Researcher: The target is a DUF1987 domain-containing protein from an unclassified Pseudomonas.

Target sequence: MENFYIEATATSPEVDFRFDQNLLAMKGESYPENAAAFYAPIVQQLREYLGSREDAQITANIALAYFNSSSTKMLFSIFDALDQAAQMGNRVEVNWYHDEEDETIFEFGEELKADFTAIIFNDHAIAS

Starting antibody Fv: VH: QVQLVQSGAEVKKPGASVKVSCKASGYTFTDSWMHWVRQAPGQRPEWMGWINPFSGKAKYSQKFQDRVNLTRDTSASTVFMELINLRFEDTAIYYCIRGKDIDPWGQGTLVTVSS VL: EIVLTQSPLSLPVTLGQPASISCRSSQDKADSDGYILRNWFQQRPGQSPRRLIYKESNRDSGVPDRFSGSGSGTDFTLRISRVEAEDIGVYYCMQLQKGPLTFGQGTRLEIK

Here is the predicted structure of the unmutated complex.
């Protein structure tokens, strides 16, 4: 399965899925005009990759400085896929990066952590 | 509302095969793995295997791996469990179960093997 | 590989009295190198199993608050604070680990 890359824009994050290294990354801001259209190929690639892995150690680094409500729904879909892969025997570690002063992003991370208990969720507050 | 609706009861002779369907609704079919278990009269549920409806990849318990086959039809949101070379001890209620937090169960399909 | 042992297997209870069902896993949760899910199910006569408790202690939607769950290490427990007539049935513990499901033997709850 080939690695998957999307270049960041002003309104959508960089997506860098290095499937050959079990390393997944998303970085930037997310408020695309059509969140479903932007995230559909991302979720499809992610589910194909995760379905092909057994006993793998997978790291996801998520560094979104901002995301809107429609992107929030897509993040739940991404975390659901990661959580199911963890339930089925993979070790899935998620690093959640946020500005230390951004309580909204921190609190959303706490919702994800509470909802998706099979992943290993690490919160990272960053000084800006 | 998430629902799993299974095909109706079957009566089979020893040596025959059976194919039970499980139609999913109320969620995105390919987003969750599907388990199959059976429950013989008076016995605990027994795990048979799972299928990933997205890829079609399946895994089976060692007990059943030679006789069970799990498939899916994504356009119909349906999983199928086929059990071949039926024996009297295969008489049981067969259940599909959505894998996400193991809920819900289908209503069950009674398969009776008799001569 | 994983074995769940329920105790007791038969549980006659007087209406209004408490009931407790324990389940012991052959796999210590602390020794696992992966995710373990532990649920409790109720099976009334002629029905499919119904989830009562998931993740050891979370009550499912619509389950009365007289049902509670707890667990640690190898043991997890279902408690009913006051048994009602509608609670008659068989109760199963379950553990998921790396895909396969394992069930306990079942506990038959009856009103004496």
């Amino acid at each position: 399965m080939e690695n998957f890359y999307i270049e960041a824009t002003a309104t959508s994050p960089e997506v860098d899925f290095r499937f050959d290294q079990n390393l997944l990354a998303m970085k930037g801001e997310s408020y695309p005009e059509n969140a479903a259209a932007f995230y559909a190929p991302i979720v499809q690639q992610l589910r194909e990759y995760l379905g092909s892995r057994e006993d793998a150690q997978i790291t996801a680094n998520i560094a979104l400085a901002y995301f809107n409500s429609s992107s929030t729904k897509m993040l739940f879909s991404i975390f659901d896929a990661l959580d199911q892969a963890a339930q089925m025997g993979n070790r899935v570690e998620v690093n959640w990066y946020h500005d230390e002063e951004d309580e909204t992003i921190f609190e959303f991370g706490e919702e994800l952590k509470a909802d998706f208990t099979a992943i290993i969720f690490n919160d990272h507050a960053i000084a800006s | 509302q998430v629902q799993l609706v299974q095909s109706g009861a079957e009566v089979k002779k020893p040596g025959a095969s059976v194919k039970v369907s499980c139609k999913a609704s109320g969620y995105t079919f390919t987003d969750s793995w599907m388990h199959w278990v059976r429950q013989a009269p008076g016995q605990r549920p027994e795990w048979m295997g799972w299928i990933n409806p997205f890829s079609g990849k399946a895994k089976y318990s060692q007990k059943f791996q030679d006789r069970v086959n799990l498939t899916r039809d994504t356009s119909a949101s349906t999983v199928f469990m086929e059990l071949i070379n039926l024996r009297f001890e295969d008489t049981a209620i067969y259940y599909c179960i959505r894998g996400k937090d193991i809920d819900p169960w289908g209503q069950g399909t009674l398969v009776t093997v008799s001569s | 590989e994983i074995v769940l042992t329920q105790s007791p297997l038969s549980l006659p209870v007087t209406l209004g009295q408490p009931a407790s069902i324990s389940c012991r896993s052959s796999q210590d949760k602390a020794d696992s190198d992966g995710y373990i899910l532990r649920n409790w199910f109720q099976q009334r006569p002629g029905q499919s199993p119904r989830r009562l408790i998931y993740k050891e202690s979370n009550r499912d939607s619509g389950v009365p608050d007289r049902f509670s769950g707890s667990g640690s290490g190898t043991d997890f427990t279902l408690r009913i604070s006051r048994v009602e007539a509608e609670d008659i049935g068989v109760y199963y513990c379950m553990q998921l680990q790396k895909g396969p499901l394992t069930f306990g033997q079942g506990t038959r709850l009856e009103i004496k």

Modeller: Every structure and binding outcome here is computed, not measured.

Researcher: The first trial pairs W50L in the heavy chain (HC) with Y35F in the light chain (LC), numbering each chain sequentially. What happens?

Modeller: Predicted binding is about the same, so the starting design remains the incumbent. In CDR-H2, leucine rests against the target's Met88 as tryptophan did. In CDR-L1, phenylalanine keeps tyrosine's packing against the target's Gln87, Thr117 and Ala118, suggesting the hydroxyl is dispensable at this stage.

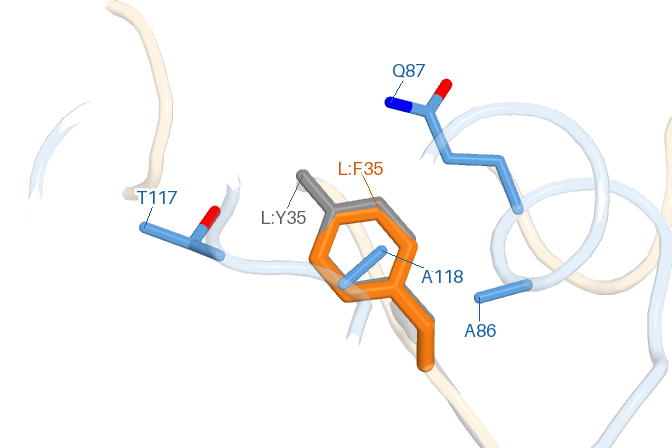
LC Y35F beside target Ala86, Gln87, Thr117 and Ala118, with the old side chain gray, the new one orange and target residues blue. The close-ups each come from a single predicted structure, whose polar contacts are dashed; the description keeps to bonds found in a majority of the models.

Researcher: What about LC D31K?

Modeller: Predicted binding hardly moves, and the mutation is not kept. Neither side chain makes lasting contact with the target from this CDR-L1 position, which probably explains why reversing the charge matters little.

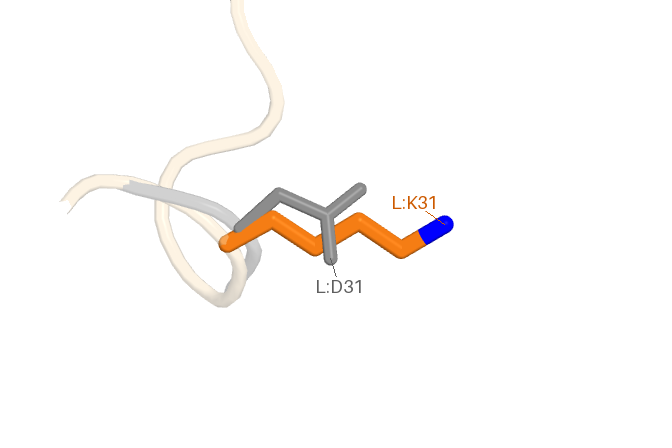
LC D31K, with no target residue near enough to draw.

Researcher: And LC Y35F with LC G99A?

Modeller: That design is predicted to bind far worse, with no reliable pose to inspect. Y35F was tolerated earlier, so suspicion falls on G99A. LC Gly99, in CDR-L3, just grazes target Gln87 and Met88, and even a methyl group might crowd the site or restrict the loop's backbone.

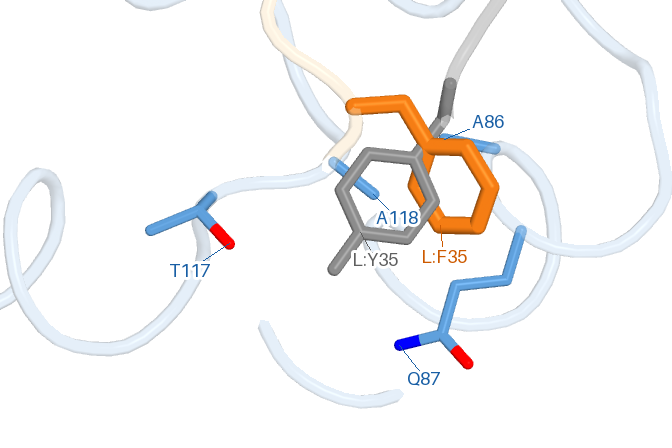
LC Y35F with target Ala86, Gln87, Thr117 and Ala118.

Researcher: How does the neighbouring mutation LC K98Y fare?

Modeller: It is predicted to bind far worse. Tyrosine lies against Gly89 in a target loop, as lysine did, while HC Asp31 ends up near the similarly charged target Asp80. Losing a flexible, positive side chain may matter, but the local contacts don't explain so large a drop.

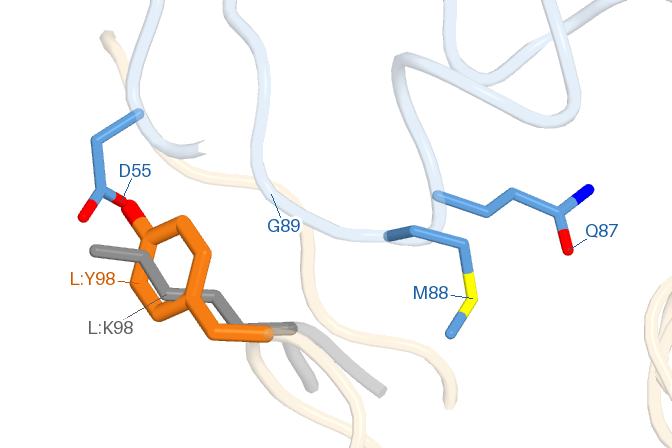
LC K98Y with target Asp55, Gln87, Met88 and Gly89.

Researcher: What do HC D31E and HC F54Y do together?

Modeller: The pair is predicted to bind worse. In CDR-H1, glutamate keeps aspartate's salt bridge to target Arg47 and backbone hydrogen bond to Gln84, but comes close to Asp80, where repulsion is plausible. In CDR-H2, tyrosine still covers the target's helical Arg47 and Glu48, but trades phenylalanine's packing on Gln44 for a hydrogen bond to its backbone. Either mutation could be responsible.

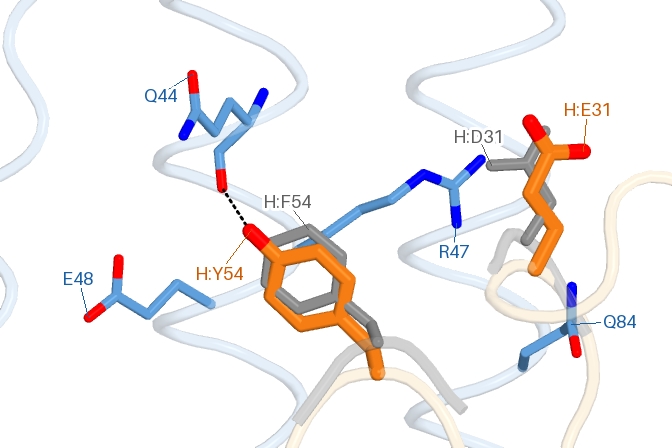
HC D31E and F54Y with target Gln44, Arg47, Glu48 and Gln84.

Researcher: Next is HC W33Y with HC D103E.

Modeller: This design is predicted to bind better and becomes the incumbent. Tryptophan in CDR-H1 packed only against target Met88. Tyrosine keeps that contact, adding packing and a backbone hydrogen bond with Gln84, so the smaller ring may fit this helix more closely. HC position 103, in CDR-H3, has no persistent target contact either way, though its contribution can't be separated out.

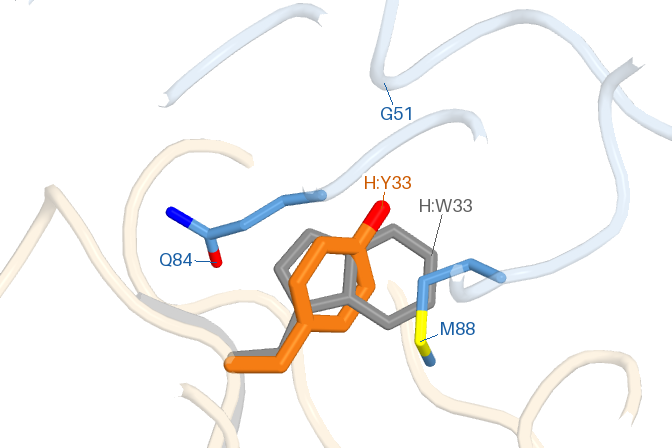
HC W33Y with target Gly51, Gln84 and Met88.

Researcher: What does HC G99N do on top of that?

Modeller: It is predicted to bind better again, and is carried forward. Glycine in CDR-H3 only brushed target Gln87, whereas asparagine hydrogen-bonds to it. Amides can both donate and accept hydrogen bonds, making asparagine a natural partner for glutamine. As the only mutation, it accounts for the gain.

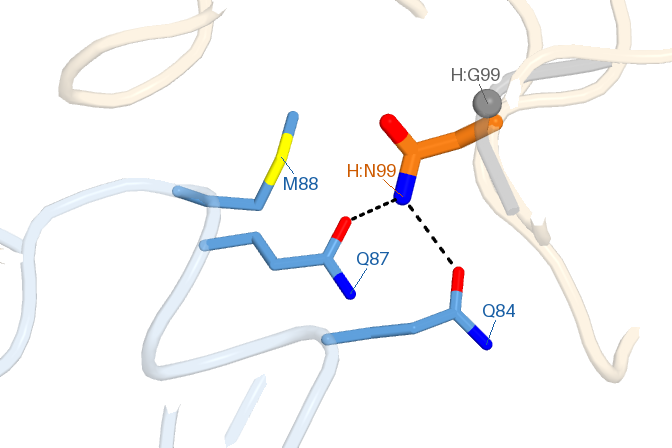
HC G99N with target Gln84, Gln87 and Met88.

Researcher: How about HC D31R and LC Y35N?

Modeller: Together they are predicted to bind worse than the incumbent. Arginine replaces the salt bridge to target Arg47 with two positive charges side by side. LC Tyr35, which by now hydrogen-bonds to target Thr117, gives way to an asparagine that bonds to Ala86's backbone and retains packing only on Ala118. Nearby, LC Lys55 switches from target Thr117 to Asp115's backbone. Repulsion and the lost ring could both contribute.

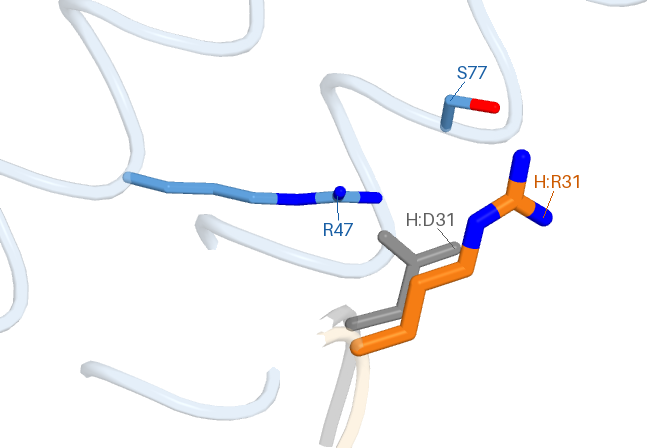
HC D31R with target Arg47 and Ser77.

Researcher: And HC N99Y combined with LC Y35Q?

Modeller: This combination is predicted to bind far worse. Tyrosine in CDR-H3 spreads over target Gln84, Gln87 and Met88 but forfeits the hydrogen bond to Gln87. The LC glutamine still contacts Thr117 and Ala118, bonding to Thr117's backbone, yet leaves Gln87. Both mutations give up an interaction with that target residue, a possible shared cost.

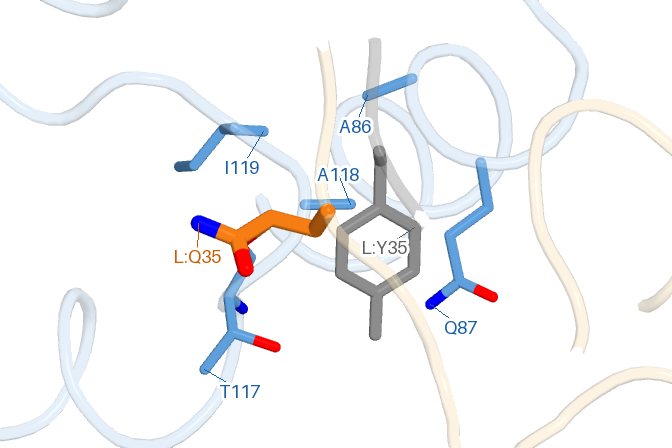
LC Y35Q with target Ala86, Gln87, Thr117, Ala118 and Ile119.

Researcher: What happens with HC F54I and HC N99L?

Modeller: The result is predicted to bind far worse. Isoleucine meets target Gln44, Arg47 and Glu48 just as phenylalanine did, though without a flat ring. Leucine, close to asparagine in size, packs against Gln84 and Met88 but cannot replace its hydrogen bond to Gln87. LC Lys55 also loses its bond to target Thr117. I suspect the missing amide, although it isn't isolated here.

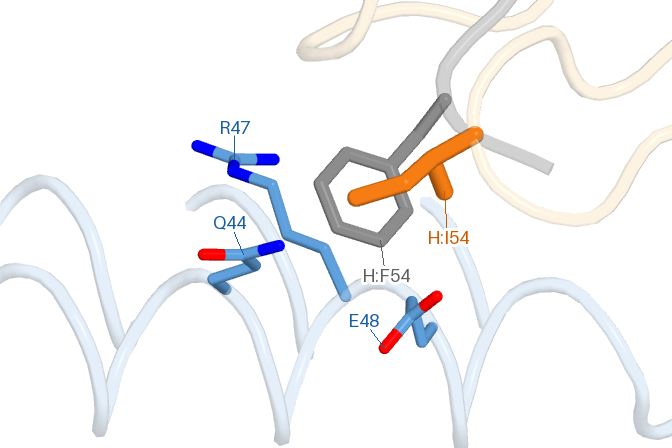
HC F54I with target Gln44, Arg47 and Glu48.

Researcher: What about HC Y33L with LC G99N?

Modeller: That variant is predicted to bind far worse, and its placement is too uncertain to read contacts from. In the incumbent, HC Tyr33 lies against target Gln84 and Met88, and LC Gly99 forms a backbone-to-backbone hydrogen bond with Gln87. Removing the ring or crowding that close approach could each unsettle the interface.

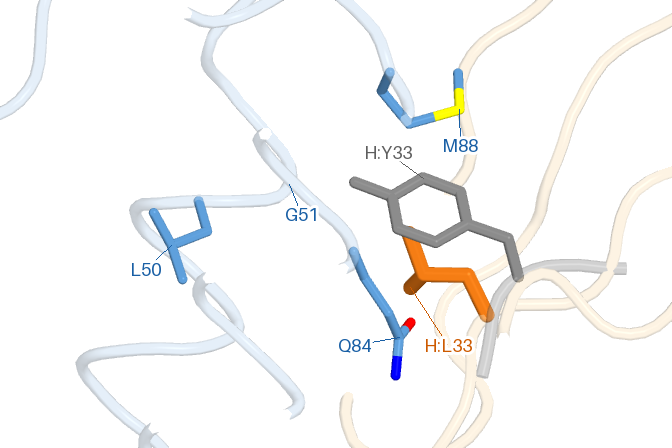
HC Y33L with target Leu50, Gly51, Gln84 and Met88.

Researcher: Suppose HC N99Y comes with HC K100N?

Modeller: That too is predicted to bind far worse. Tyrosine finds a hydrogen bond to target Asp83 and packs on Gln84 and Gln87, but again loses the bond to Gln87. Next door, the short, neutral asparagine scarcely reaches target Asp80, with which lysine formed a salt bridge. The new contacts apparently cannot offset these losses.

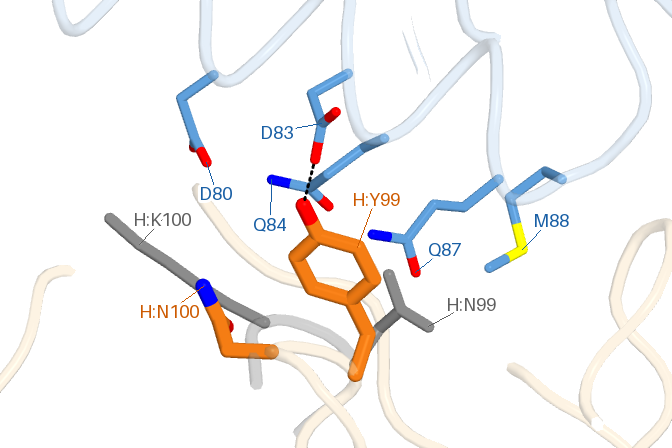
HC N99Y and K100N with target Asp80, Asp83, Gln84, Gln87 and Met88.

Researcher: How do HC K57R and LC P100R fare?

Modeller: They are predicted to bind better, and both join the incumbent. In CDR-H2, arginine preserves lysine's salt bridge to Glu54 in a target loop, packs against it and adds a hydrogen bond to Gly51's backbone. Its broad guanidinium group can serve several acceptors at once, which plausibly helps. LC position 100, in CDR-L3, stays out of regular contact, but an indirect effect remains possible.

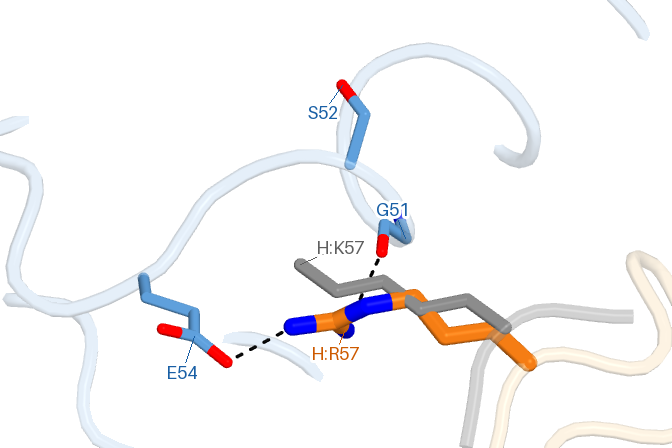
HC K57R with target Gly51, Ser52 and Glu54.

Researcher: Then HC R57H with LC G99Q?

Modeller: This pair is predicted to bind far worse. Histidine, shorter and mostly neutral, only skims target Gly51 and Glu54. Glutamine packs on Met88 and bonds to its backbone, but glycine's backbone bond to Gln87 disappears. HC Asn99 also loses contact with target Met88, while LC Tyr35 and LC Lys55 lose their bonds to Thr117, suggesting a wider disturbance.

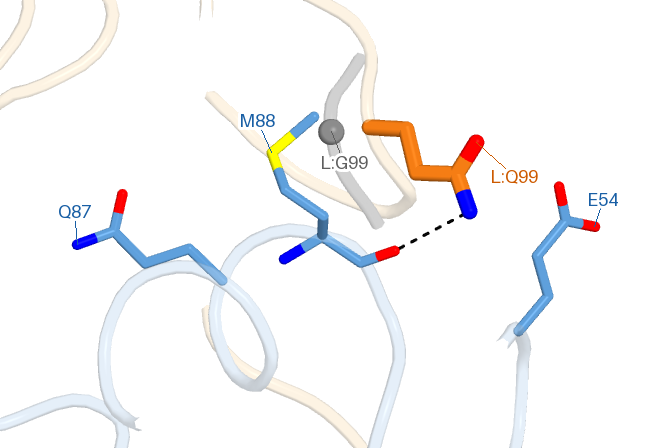
LC G99Q with target Glu54, Gln87 and Met88.

Researcher: What does LC K98R do alone?

Modeller: Predicted binding is essentially unchanged, so lysine stays. In the incumbent it forms a salt bridge with target Asp55 and packs against Gly89, and arginine does both. Given the earlier tyrosine result, this position seems to prefer a long, positive side chain.

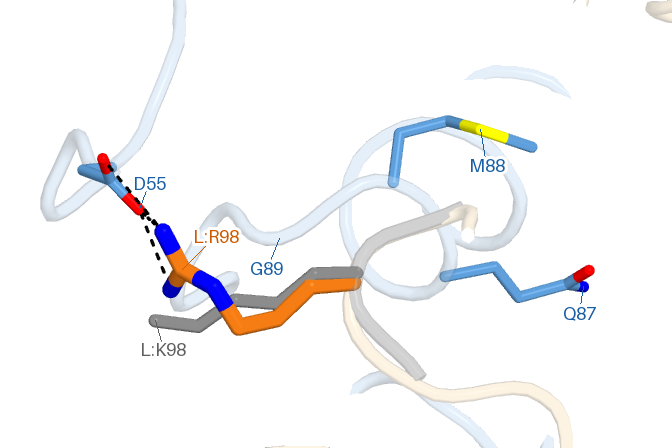
LC K98R with target Asp55, Gln87, Met88 and Gly89.

Researcher: And LC Y35V with LC K98P?

Modeller: The design is predicted to bind far worse. Valine keeps only target Ala118, giving up Gln87 and Thr117, and LC Lys55 again shifts from Thr117 to Asp115's backbone. Proline loses the salt bridge to Asp55 and hardly reaches Gly89. Both residues are probably too short for these roles, and proline may also constrain the loop.

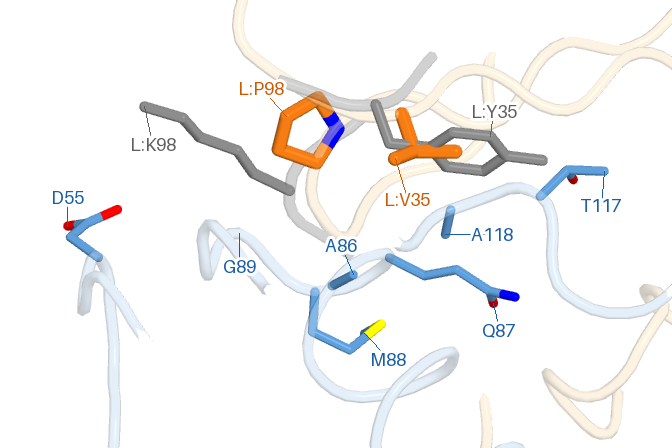
LC Y35V and K98P with target Asp55, Ala86, Gln87, Met88, Gly89, Thr117 and Ala118.

Researcher: Which design comes out best overall?

Modeller: The one carrying HC W33Y, K57R, G99N and D103E, plus LC P100R. It is predicted to bind far better than the start, with a confidently modelled interface.

Its sequence: VH: QVQLVQSGAEVKKPGASVKVSCKASGYTFTDSYMHWVRQAPGQRPEWMGWINPFSGRAKYSQKFQDRVNLTRDTSASTVFMELINLRFEDTAIYYCIRNKDIEPWGQGTLVTVSS VL: EIVLTQSPLSLPVTLGQPASISCRSSQDKADSDGYILRNWFQQRPGQSPRRLIYKESNRDSGVPDRFSGSGSGTDFTLRISRVEAEDIGVYYCMQLQKGRLTFGQGTRLEIK

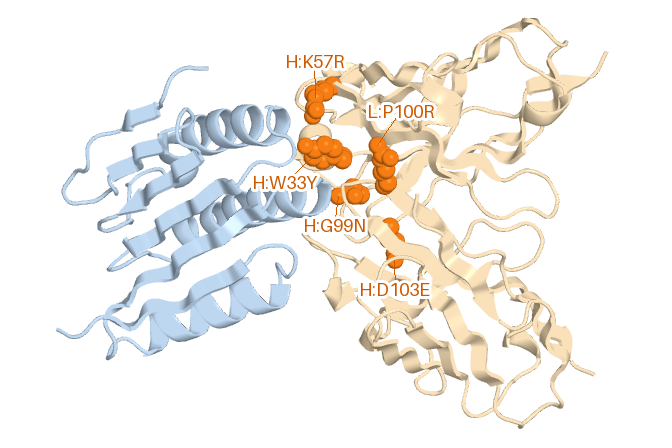
The final complex, with the target pale blue, the binder pale orange and side chains that differ from the start as orange spheres.

Researcher: So what does this target want from a binder?

Modeller: The predictions favor a close fit around the target's helical Gln84, Gln87 and Met88: tyrosine at HC 33, a small hydrogen-bonding amide at HC 99 and glycine at LC 99. On the flanks, they favor aromatic rings at LC 35, against target Gln87, Thr117 and Ala118, and at HC 54, against Gln44, Arg47 and Glu48. HC 50 appears to accept a smaller hydrophobic residue.

They also favor matched charges: HC Asp31 opposite target Arg47, HC Lys100 opposite Asp80, HC Arg57 and HC Lys59 opposite Glu54, and lysine or arginine at LC 98 opposite Asp55.

The changes to avoid appear to be adding a side chain at LC 99, trading the HC 99 amide for hydrophobic bulk, shrinking the contact tyrosines to non-aromatic residues, removing salt bridges and placing like charges near target Arg47 or Asp80. Most of that evidence comes from paired mutations, so the single-mutation results at HC 99 and LC 98 are the firmest.